# Mutations in a minibinder against the mite allergen Der p 5

The target is Der p 5 from Dermatophagoides pteronyssinus.

Target sequence: MKFIIAFFVATLAVMTVSGEDKKHDYQNEFDFLLMERIHEQIKKGELALFYLQEQINHFEEKPTKEMKDKIVAEMDTIIAMIDGVRGVLDRLMQRKDLDIFEQYNLEMAKKSGDILERDLKKEEARVKKIEV

Starting binder sequence: MSEELKEAMRVLKVAMAGERRLLAKVEETGDDELTKLWRAAQHVIMDGNFPVSRARRKAEAEQ

Predicted complex (target, then binder):
Amino acid sequence: MKFIIAFFVATLAVMTVSGEDKKHDYQNEFDFLLMERIHEQIKKGELALFYLQEQINHFEEKPTKEMKDKIVAEMDTIIAMIDGVRGVLDRLMQRKDLDIFEQYNLEMAKKSGDILERDLKKEEARVKKIEV
Amino acid sequence: MSEELKEAMRVLKVAMAGERRLLAKVEETGDDELTKLWRAAQHVIMDGNFPVSRARRKAEAEQ
């Protein structure tokens, strides 16, 4: 999961280096691909939360510093991904040419990120109350 | 625009309306099981929306 944010940022950086007249057409195509990539990233984050919940169950039974540090680092990675996704979603939602299917998908991706962050914060509280 | 595409758009519109009602219940209750159901439903709808939107845009560009 650690490279997901770097990959997302690198993808955005590639978009900003084009200076040609065709830049506008490439930006439009990239934005539509970004919508699908964001959906995939959120699904991955939700799956990661599912596996984290099992890891936290095990940590509560046999607490170690190594396991605590690993779990906290993974949660921080997912939260950072949500923050990056939220910024891109806010930009994409400003487009004036979205149809109802795209509007739904962007809106639901934003809701999914918010709910995922809510659930991660709840799991973070479980982990932090156990001192190791 | 093909009849198959029109039907897909109609079905997705109904599904999106249903999902919005489910989301309202999720936000109202905070129920974990309802949240799991909502995640599955909205991802299915989003998976359908992307290809349908692409097909709709292609059909309009060819007019």
């Amino acid at each position: 999961m650690k490279f997901i944010i770097a990959f997302f940022v690198a993808t955005l950086a590639v978009m900003t280096v084009s200076g040609e007249d065709k830049k506008h057409d490439y930006q439009n195509e990239f934005d539509f691909l970004l919508m699908e990539r964001i959906h995939e990233q959120i699904k991955k984050g939700e799956l990661a939360l599912f596996y984290l919940q099992e890891q936290i169950n095990h940590f509560e039974e046999k607490p170690t510093k190594e396991m605590k540090d690993k779990i906290v680092a993974e949660m921080d990675t997912i939260i950072a991904m949500i923050d990056g996704v939220r910024g891109v979603l806010d930009r994409l939602m400003q487009r004036k040419d979205l149809d109802i299917f795209e509007q739904y998908n962007l809106e639901m991706a934003k809701k999914s990120g918010d709910i995922l962050e809510r659930d991660l914060k709840k799991e973070e509280a479980r982990v932090k109350k156990i001192e190791v | 625009m093909s009849e198959e595409l029109k039907e897909a758009m109609r079905v997705l519109k109904v599904a999106m309306a249903g999902e919005r009602r489910l989301l309202a219940k999720v936000e109202e209750t905070g129920d974990d099981e309802l949240t799991k159901l909502w995640r599955a439903a909205q991802h299915v709808i989003m998976d359908g929306n992307f290809p349908v939107s692409r097909a709709r845009r292609k059909a309009e560009a060819e007019q």

Nothing here is measured in a laboratory: every structure and every outcome is a computational prediction.

## Gln42Lys

The Gln42Lys variant is predicted to bind the target far better. Gln42, in the binder's second helix, hydrogen-bonds to target Ser112. Lysine keeps that bond and adds a salt bridge to target Glu46, while binder Met46 gains packing against target Met108 and Ala109. A long, positive side chain probably suits this site because it can engage both the hydroxyl and the carboxylate. This candidate becomes the parent sequence.

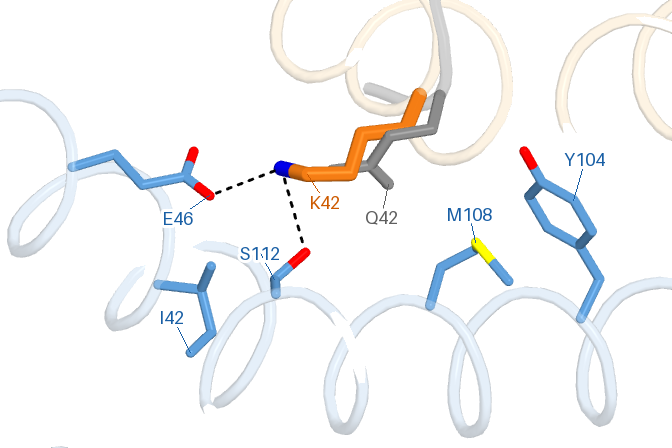
Gln42Lys, with the old side chain in gray, the new one in orange, and target residues including Glu46 and Ser112 in blue. The close-ups each come from a single predicted structure, whose polar contacts are dashed; the text goes by what most predictions agree on, which may be fewer bonds.

## Thr35Leu/Lys42Ile

Relative to the parent sequence, Thr35Leu/Lys42Ile is predicted to be detrimental to binding. In the second helix, Thr35 hydrogen-bonds to target Arg118, whereas leucine finds no stable partner. Ile42 rests against target Met108 but cannot reproduce lysine's bonds to target Glu46 and Ser112. Lost polar interactions plausibly explain the decline, although neither mutation is isolated. Both are discarded.

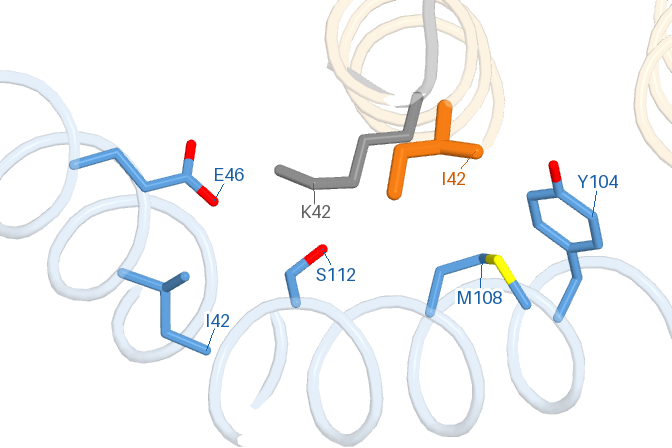
Lys42Ile beside target Glu46, Met108 and Ser112.

## Met16Gln

I would call Met16Gln a large loss for predicted binding. Met16, in the first helix, lies against target Phe101 and Tyr104, and the more polar glutamine retains only the tyrosine contact. Binder Asn49 also loses its hydrogen bond to the backbone of target Phe101. These changes do not clearly account for so large a penalty. Met16 stays.

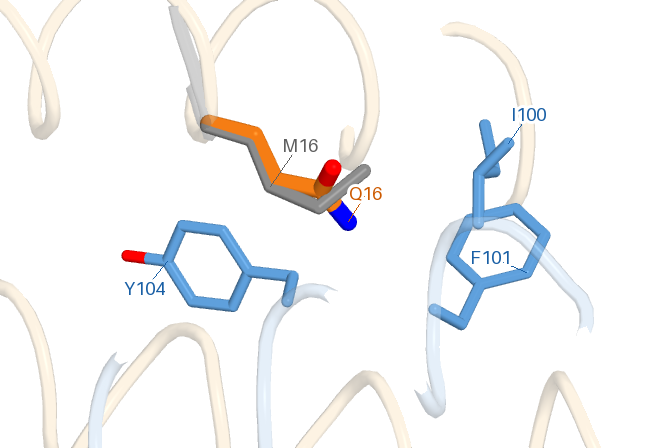
Met16Gln beside target Ile100, Phe101 and Tyr104.

## His43Asn

The His43Asn variant is predicted to bind slightly better. At this second-helix position, both side chains contact target Lys43 and hydrogen-bond to target Glu46, so the local contacts do not explain the gain. New packing of binder Trp38 and Lys42 against target Met108 may contribute. The mutation is carried forward.

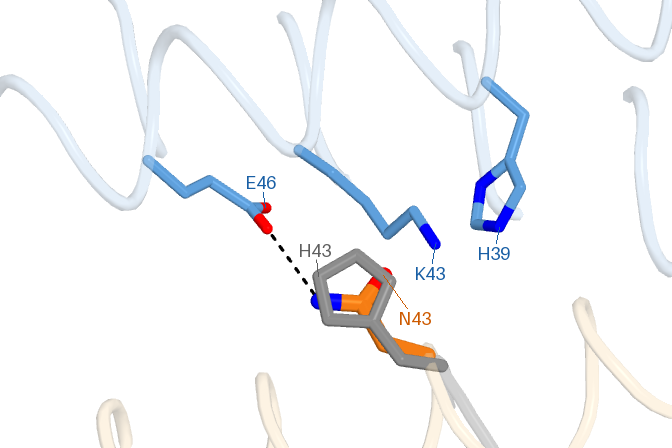
His43Asn with target His39, Lys43 and Glu46.

## Arg39His

Compared with the parent sequence, Arg39His is expected to be neutral for binding. Arg39, in the second helix, forms salt bridges with target Glu46 and Asp119. The shorter histidine gives up both but touches and hydrogen-bonds to the glutamate, suggesting that a positive charge is dispensable here. The candidate is not retained.

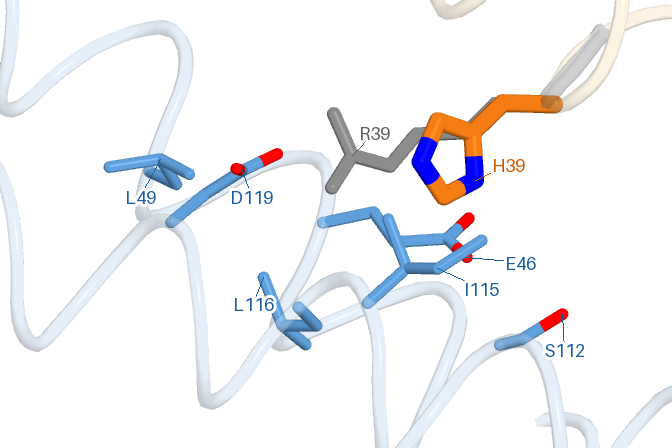
Arg39His with target residues including Glu46 and Asp119.

## Asn49Met/Phe50Tyr

I would count Asn49Met/Phe50Tyr, in the second helix, as a loss for predicted binding. Met49 adds contact with target Tyr104 but forfeits asparagine's hydrogen bonds to target Asn105 and the Phe101 backbone. Tyr50 preserves the ring's contacts with target Met35, Glu36, His39 and Asn105, and adds a hydrogen bond to that methionine's backbone. Losing the amide may outweigh these additions, but the two effects cannot be separated. Neither mutation is kept.

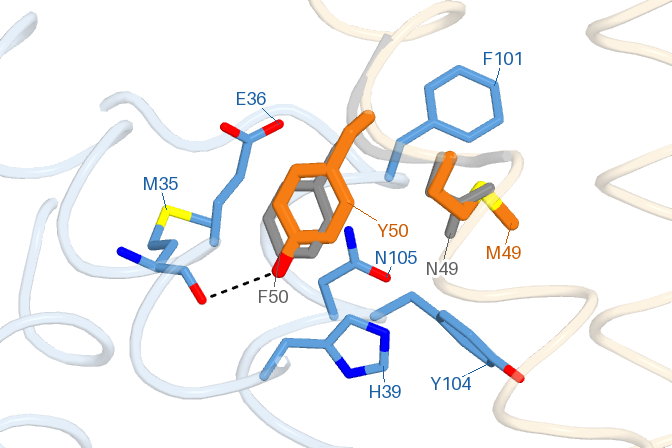
Asn49Met/Phe50Tyr among target Met35, His39, Phe101 and Asn105.

## Glu19Ala/Arg39Tyr

The Glu19Ala/Arg39Tyr variant is modelled as binding slightly better. In the first helix, Glu19 hydrogen-bonds to target Tyr104 and touches target Met108. Alanine only grazes that tyrosine, against which binder Arg20 now settles. Tyr39 exchanges arginine's salt bridges for packing against target Glu46 and Ser112. The new packing may compensate for the lost polar bonds, though neither mutation can take sole credit. Both enter the parent sequence.

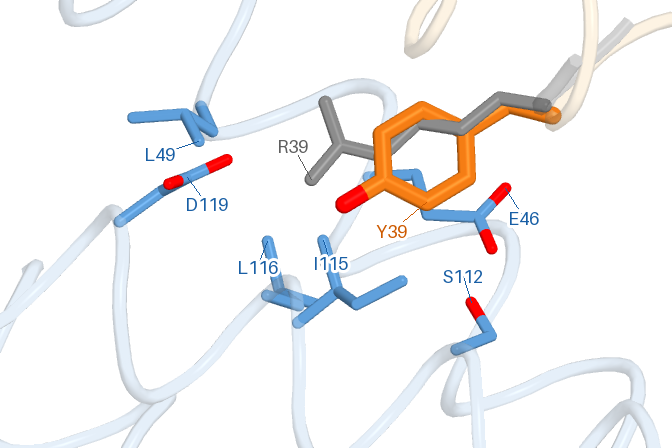
Arg39Tyr with target Glu46, Ser112 and Asp119.

## Lys13Met

Lys13Met is predicted to be neutral for binding relative to the parent sequence. Lys13, in the first helix, lies against target Ile100 and Phe101, while methionine reaches only the latter. The hydrocarbon part of lysine apparently serves this nonpolar patch adequately, and Lys13 remains.

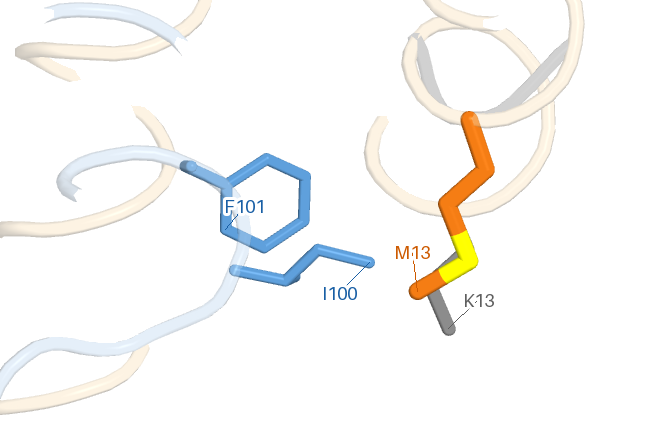
Lys13Met beside target Ile100 and Phe101.

## Met16Ser

I would call Met16Ser neutral for predicted binding. Serine keeps the contact with target Tyr104 but loses target Phe101, as does binder Leu12. Glutamine loses the same contact from position 16 and fares far worse, so that contact alone cannot explain its penalty. Side-chain size or the different parent sequence may matter. The mutation is not adopted.

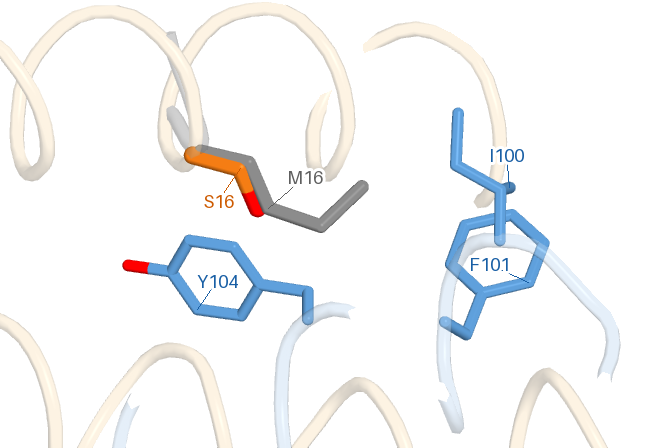
Met16Ser beside target Ile100, Phe101 and Tyr104.

## Met46Gln

The Met46Gln variant is predicted to bind about as well as the parent sequence. Met46, in the second helix, sits among target His39, Tyr104, Asn105, Met108 and Ala109. Glutamine loses the last two but hydrogen-bonds to target His39 and the Asn105 backbone. At this partly polar site, hydrogen bonds seem able to offset reduced packing. Met46 is retained.

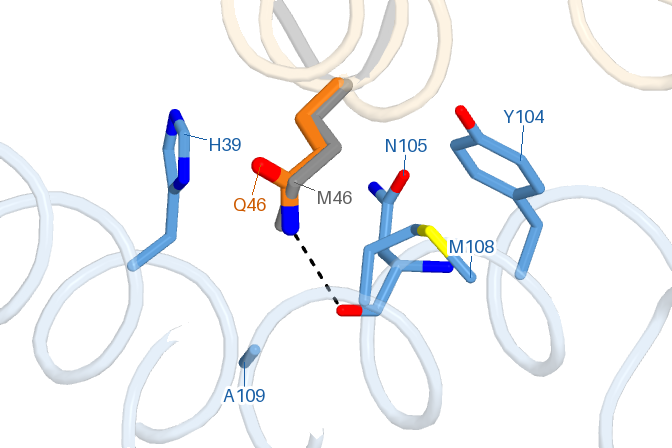
Met46Gln among target His39, Tyr104, Asn105, Met108 and Ala109.

## Met16Gln/Met46Arg

Against the parent sequence, Met16Gln/Met46Arg is expected to be strongly detrimental to binding. Gln16 again loses target Phe101. Arg46 keeps its packing only with target His39 and Asn105, and brings a positive charge close to target Lys43. Repulsion is plausible, but Met16Gln alone is already very damaging in an earlier parent sequence, so arginine's share is uncertain. The candidate is discarded.

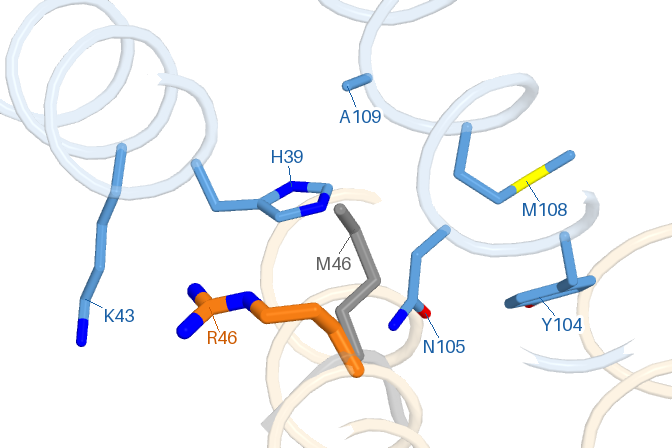
Met46Arg with target His39, Lys43 and Asn105.

## Trp38Tyr/Asn43His

I would judge Trp38Tyr/Asn43His a large loss for predicted binding. Trp38, in the second helix, spans target Met108, Lys111, Ser112 and Ile115, whereas the smaller tyrosine reaches only the methionine. His43 keeps target Lys43 and Glu46 but loses target His39. Since histidine and asparagine differ only slightly in the earlier comparison, losing the broad indole ring is the likelier cause, although it is not tested alone. Neither mutation is kept.

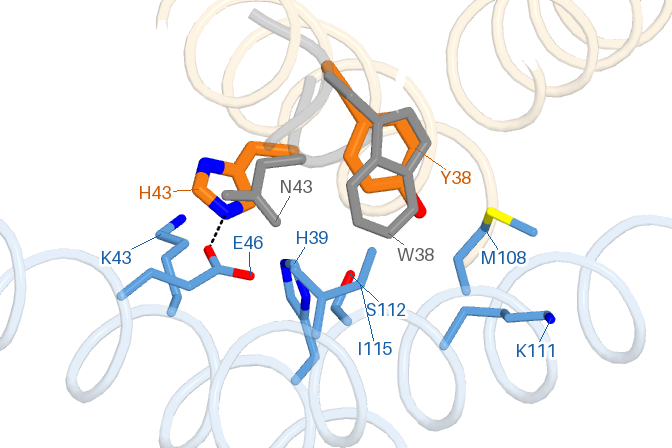
Trp38Tyr/Asn43His with target His39, Glu46, Met108, Lys111 and Ile115.

## Arg20Asn

The Arg20Asn variant is computed to bind about as well as the parent sequence. Arg20, in the first helix, leans on target Tyr104 and forms a salt bridge with target Glu107. Asparagine merely brushes target Tyr104 and Met108. The salt bridge may contribute little, as is common when water competes for the charges. Arg20 stays.

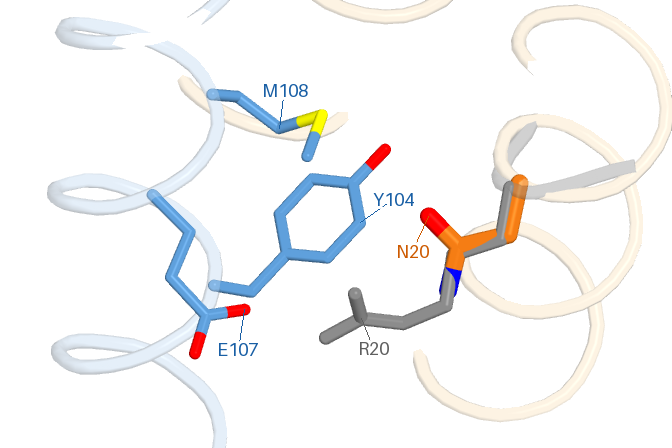
Arg20Asn near target Tyr104, Glu107 and Met108.

## Leu23Gln/Arg56Val

Leu23Gln/Arg56Val is predicted to be neutral for binding relative to the parent sequence. In the first helix, glutamine preserves leucine's contacts with target Met108 and Lys111. In the second, valine loses arginine's salt bridge to target Asp99 and makes no lasting contact. Both positions appear tolerant, unless opposing effects cancel. The pair is not carried forward.

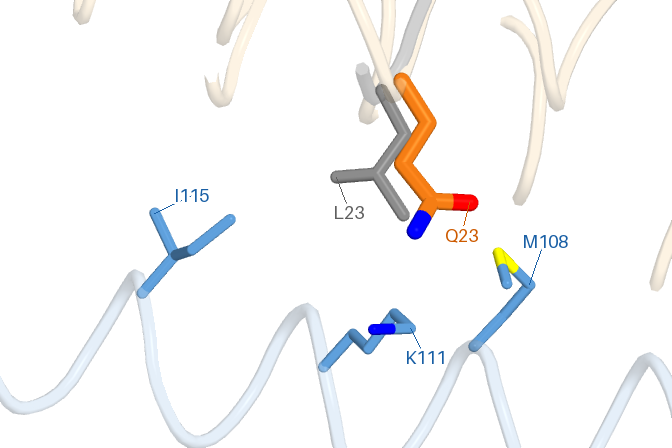
Leu23Gln beside target Met108, Lys111 and Ile115.

## Asn49Tyr

I would call Asn49Tyr a large loss for modelled binding. Tyrosine still touches target Phe101 and Asn105 and also reaches target Phe32, but the hydrogen bond to target Asn105 disappears. Binder Leu12, Asn43 and Met46 lose contacts too. Together with the Met49 candidate, this suggests that the site prefers a compact hydrogen-bonding residue to a bulkier one. Asn49 remains.

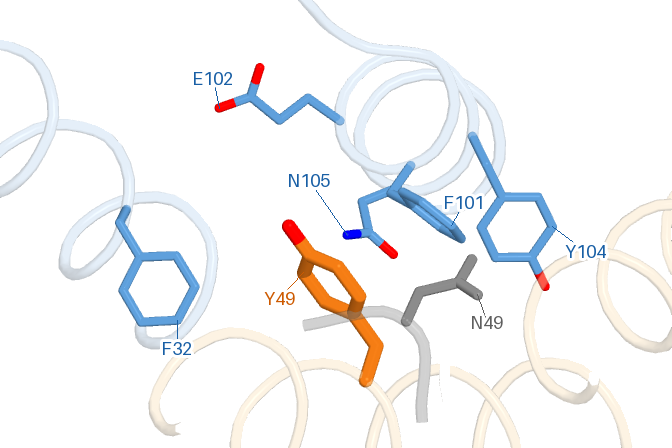
Asn49Tyr among target Phe32, Phe101 and Asn105.

## Val26Pro/Lys42Ile

The Val26Pro/Lys42Ile variant is predicted to bind far worse. In the parent sequence, Val26 only skims target Ile115, while Lys42 bonds to target Glu46 and Ser112. The mutant cannot be placed reliably on the target, so its contacts are unknown. Proline may disrupt the first helix, and isoleucine cannot make lysine's polar bonds; either could contribute. Both mutations are discarded.

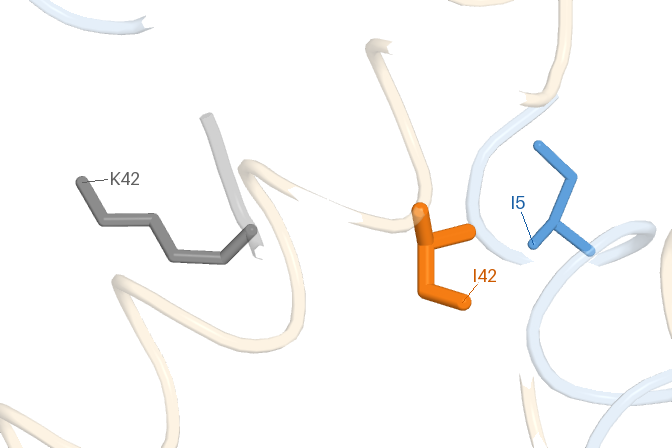
Lys42Ile, with the old binder superimposed on the new pose and target Ile5 drawn.

## The final design and the preferences of Der p 5

The best design is the Glu19Ala/Arg39Tyr candidate, which also inherits Gln42Lys/His43Asn. Its interface is modelled with confidence, and it is predicted to bind far better than the starting binder.

Final binder sequence: MSEELKEAMRVLKVAMAGARRLLAKVEETGDDELTKLWYAAKNVIMDGNFPVSRARRKAEAEQ

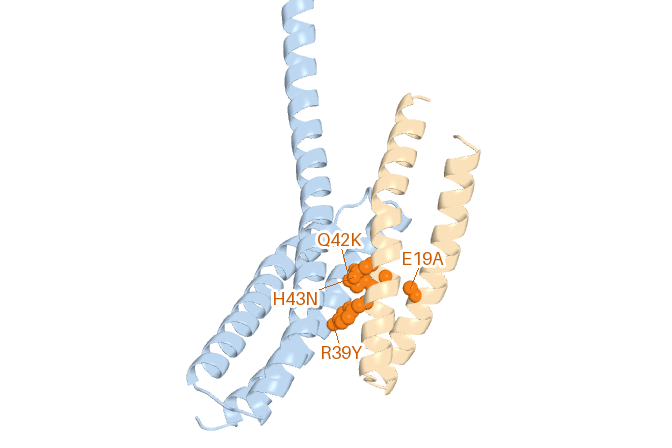
The final complex, with the target in pale blue, the binder in pale orange, and the Glu19Ala/Arg39Tyr/Gln42Lys/His43Asn side chains as orange spheres.

The predictions most clearly favor lysine at binder position 42, linking target Glu46 and Ser112. They also appear to favor a broad aromatic ring at position 38, over target Met108 and Ile115, and a small amide at position 49, bonded to target Asn105. Asparagine at position 43 helps slightly, as does the binder pair Ala19 and Tyr39. Binder Met9, Leu12, Met16 and Val52 surround target Phe101 with nonpolar side chains, although serine is tolerated at position 16. Position 46 accepts uncharged methionine or glutamine, and the salt bridges from positions 20, 39 and 56 each seem dispensable.

The predictions disfavor glutamine at binder position 16 and bulky residues at 49. On the weaker evidence of paired mutations, they also argue against isoleucine at 42, a smaller ring at 38, proline within the first helix, and a positive charge at 46 beside target Lys43.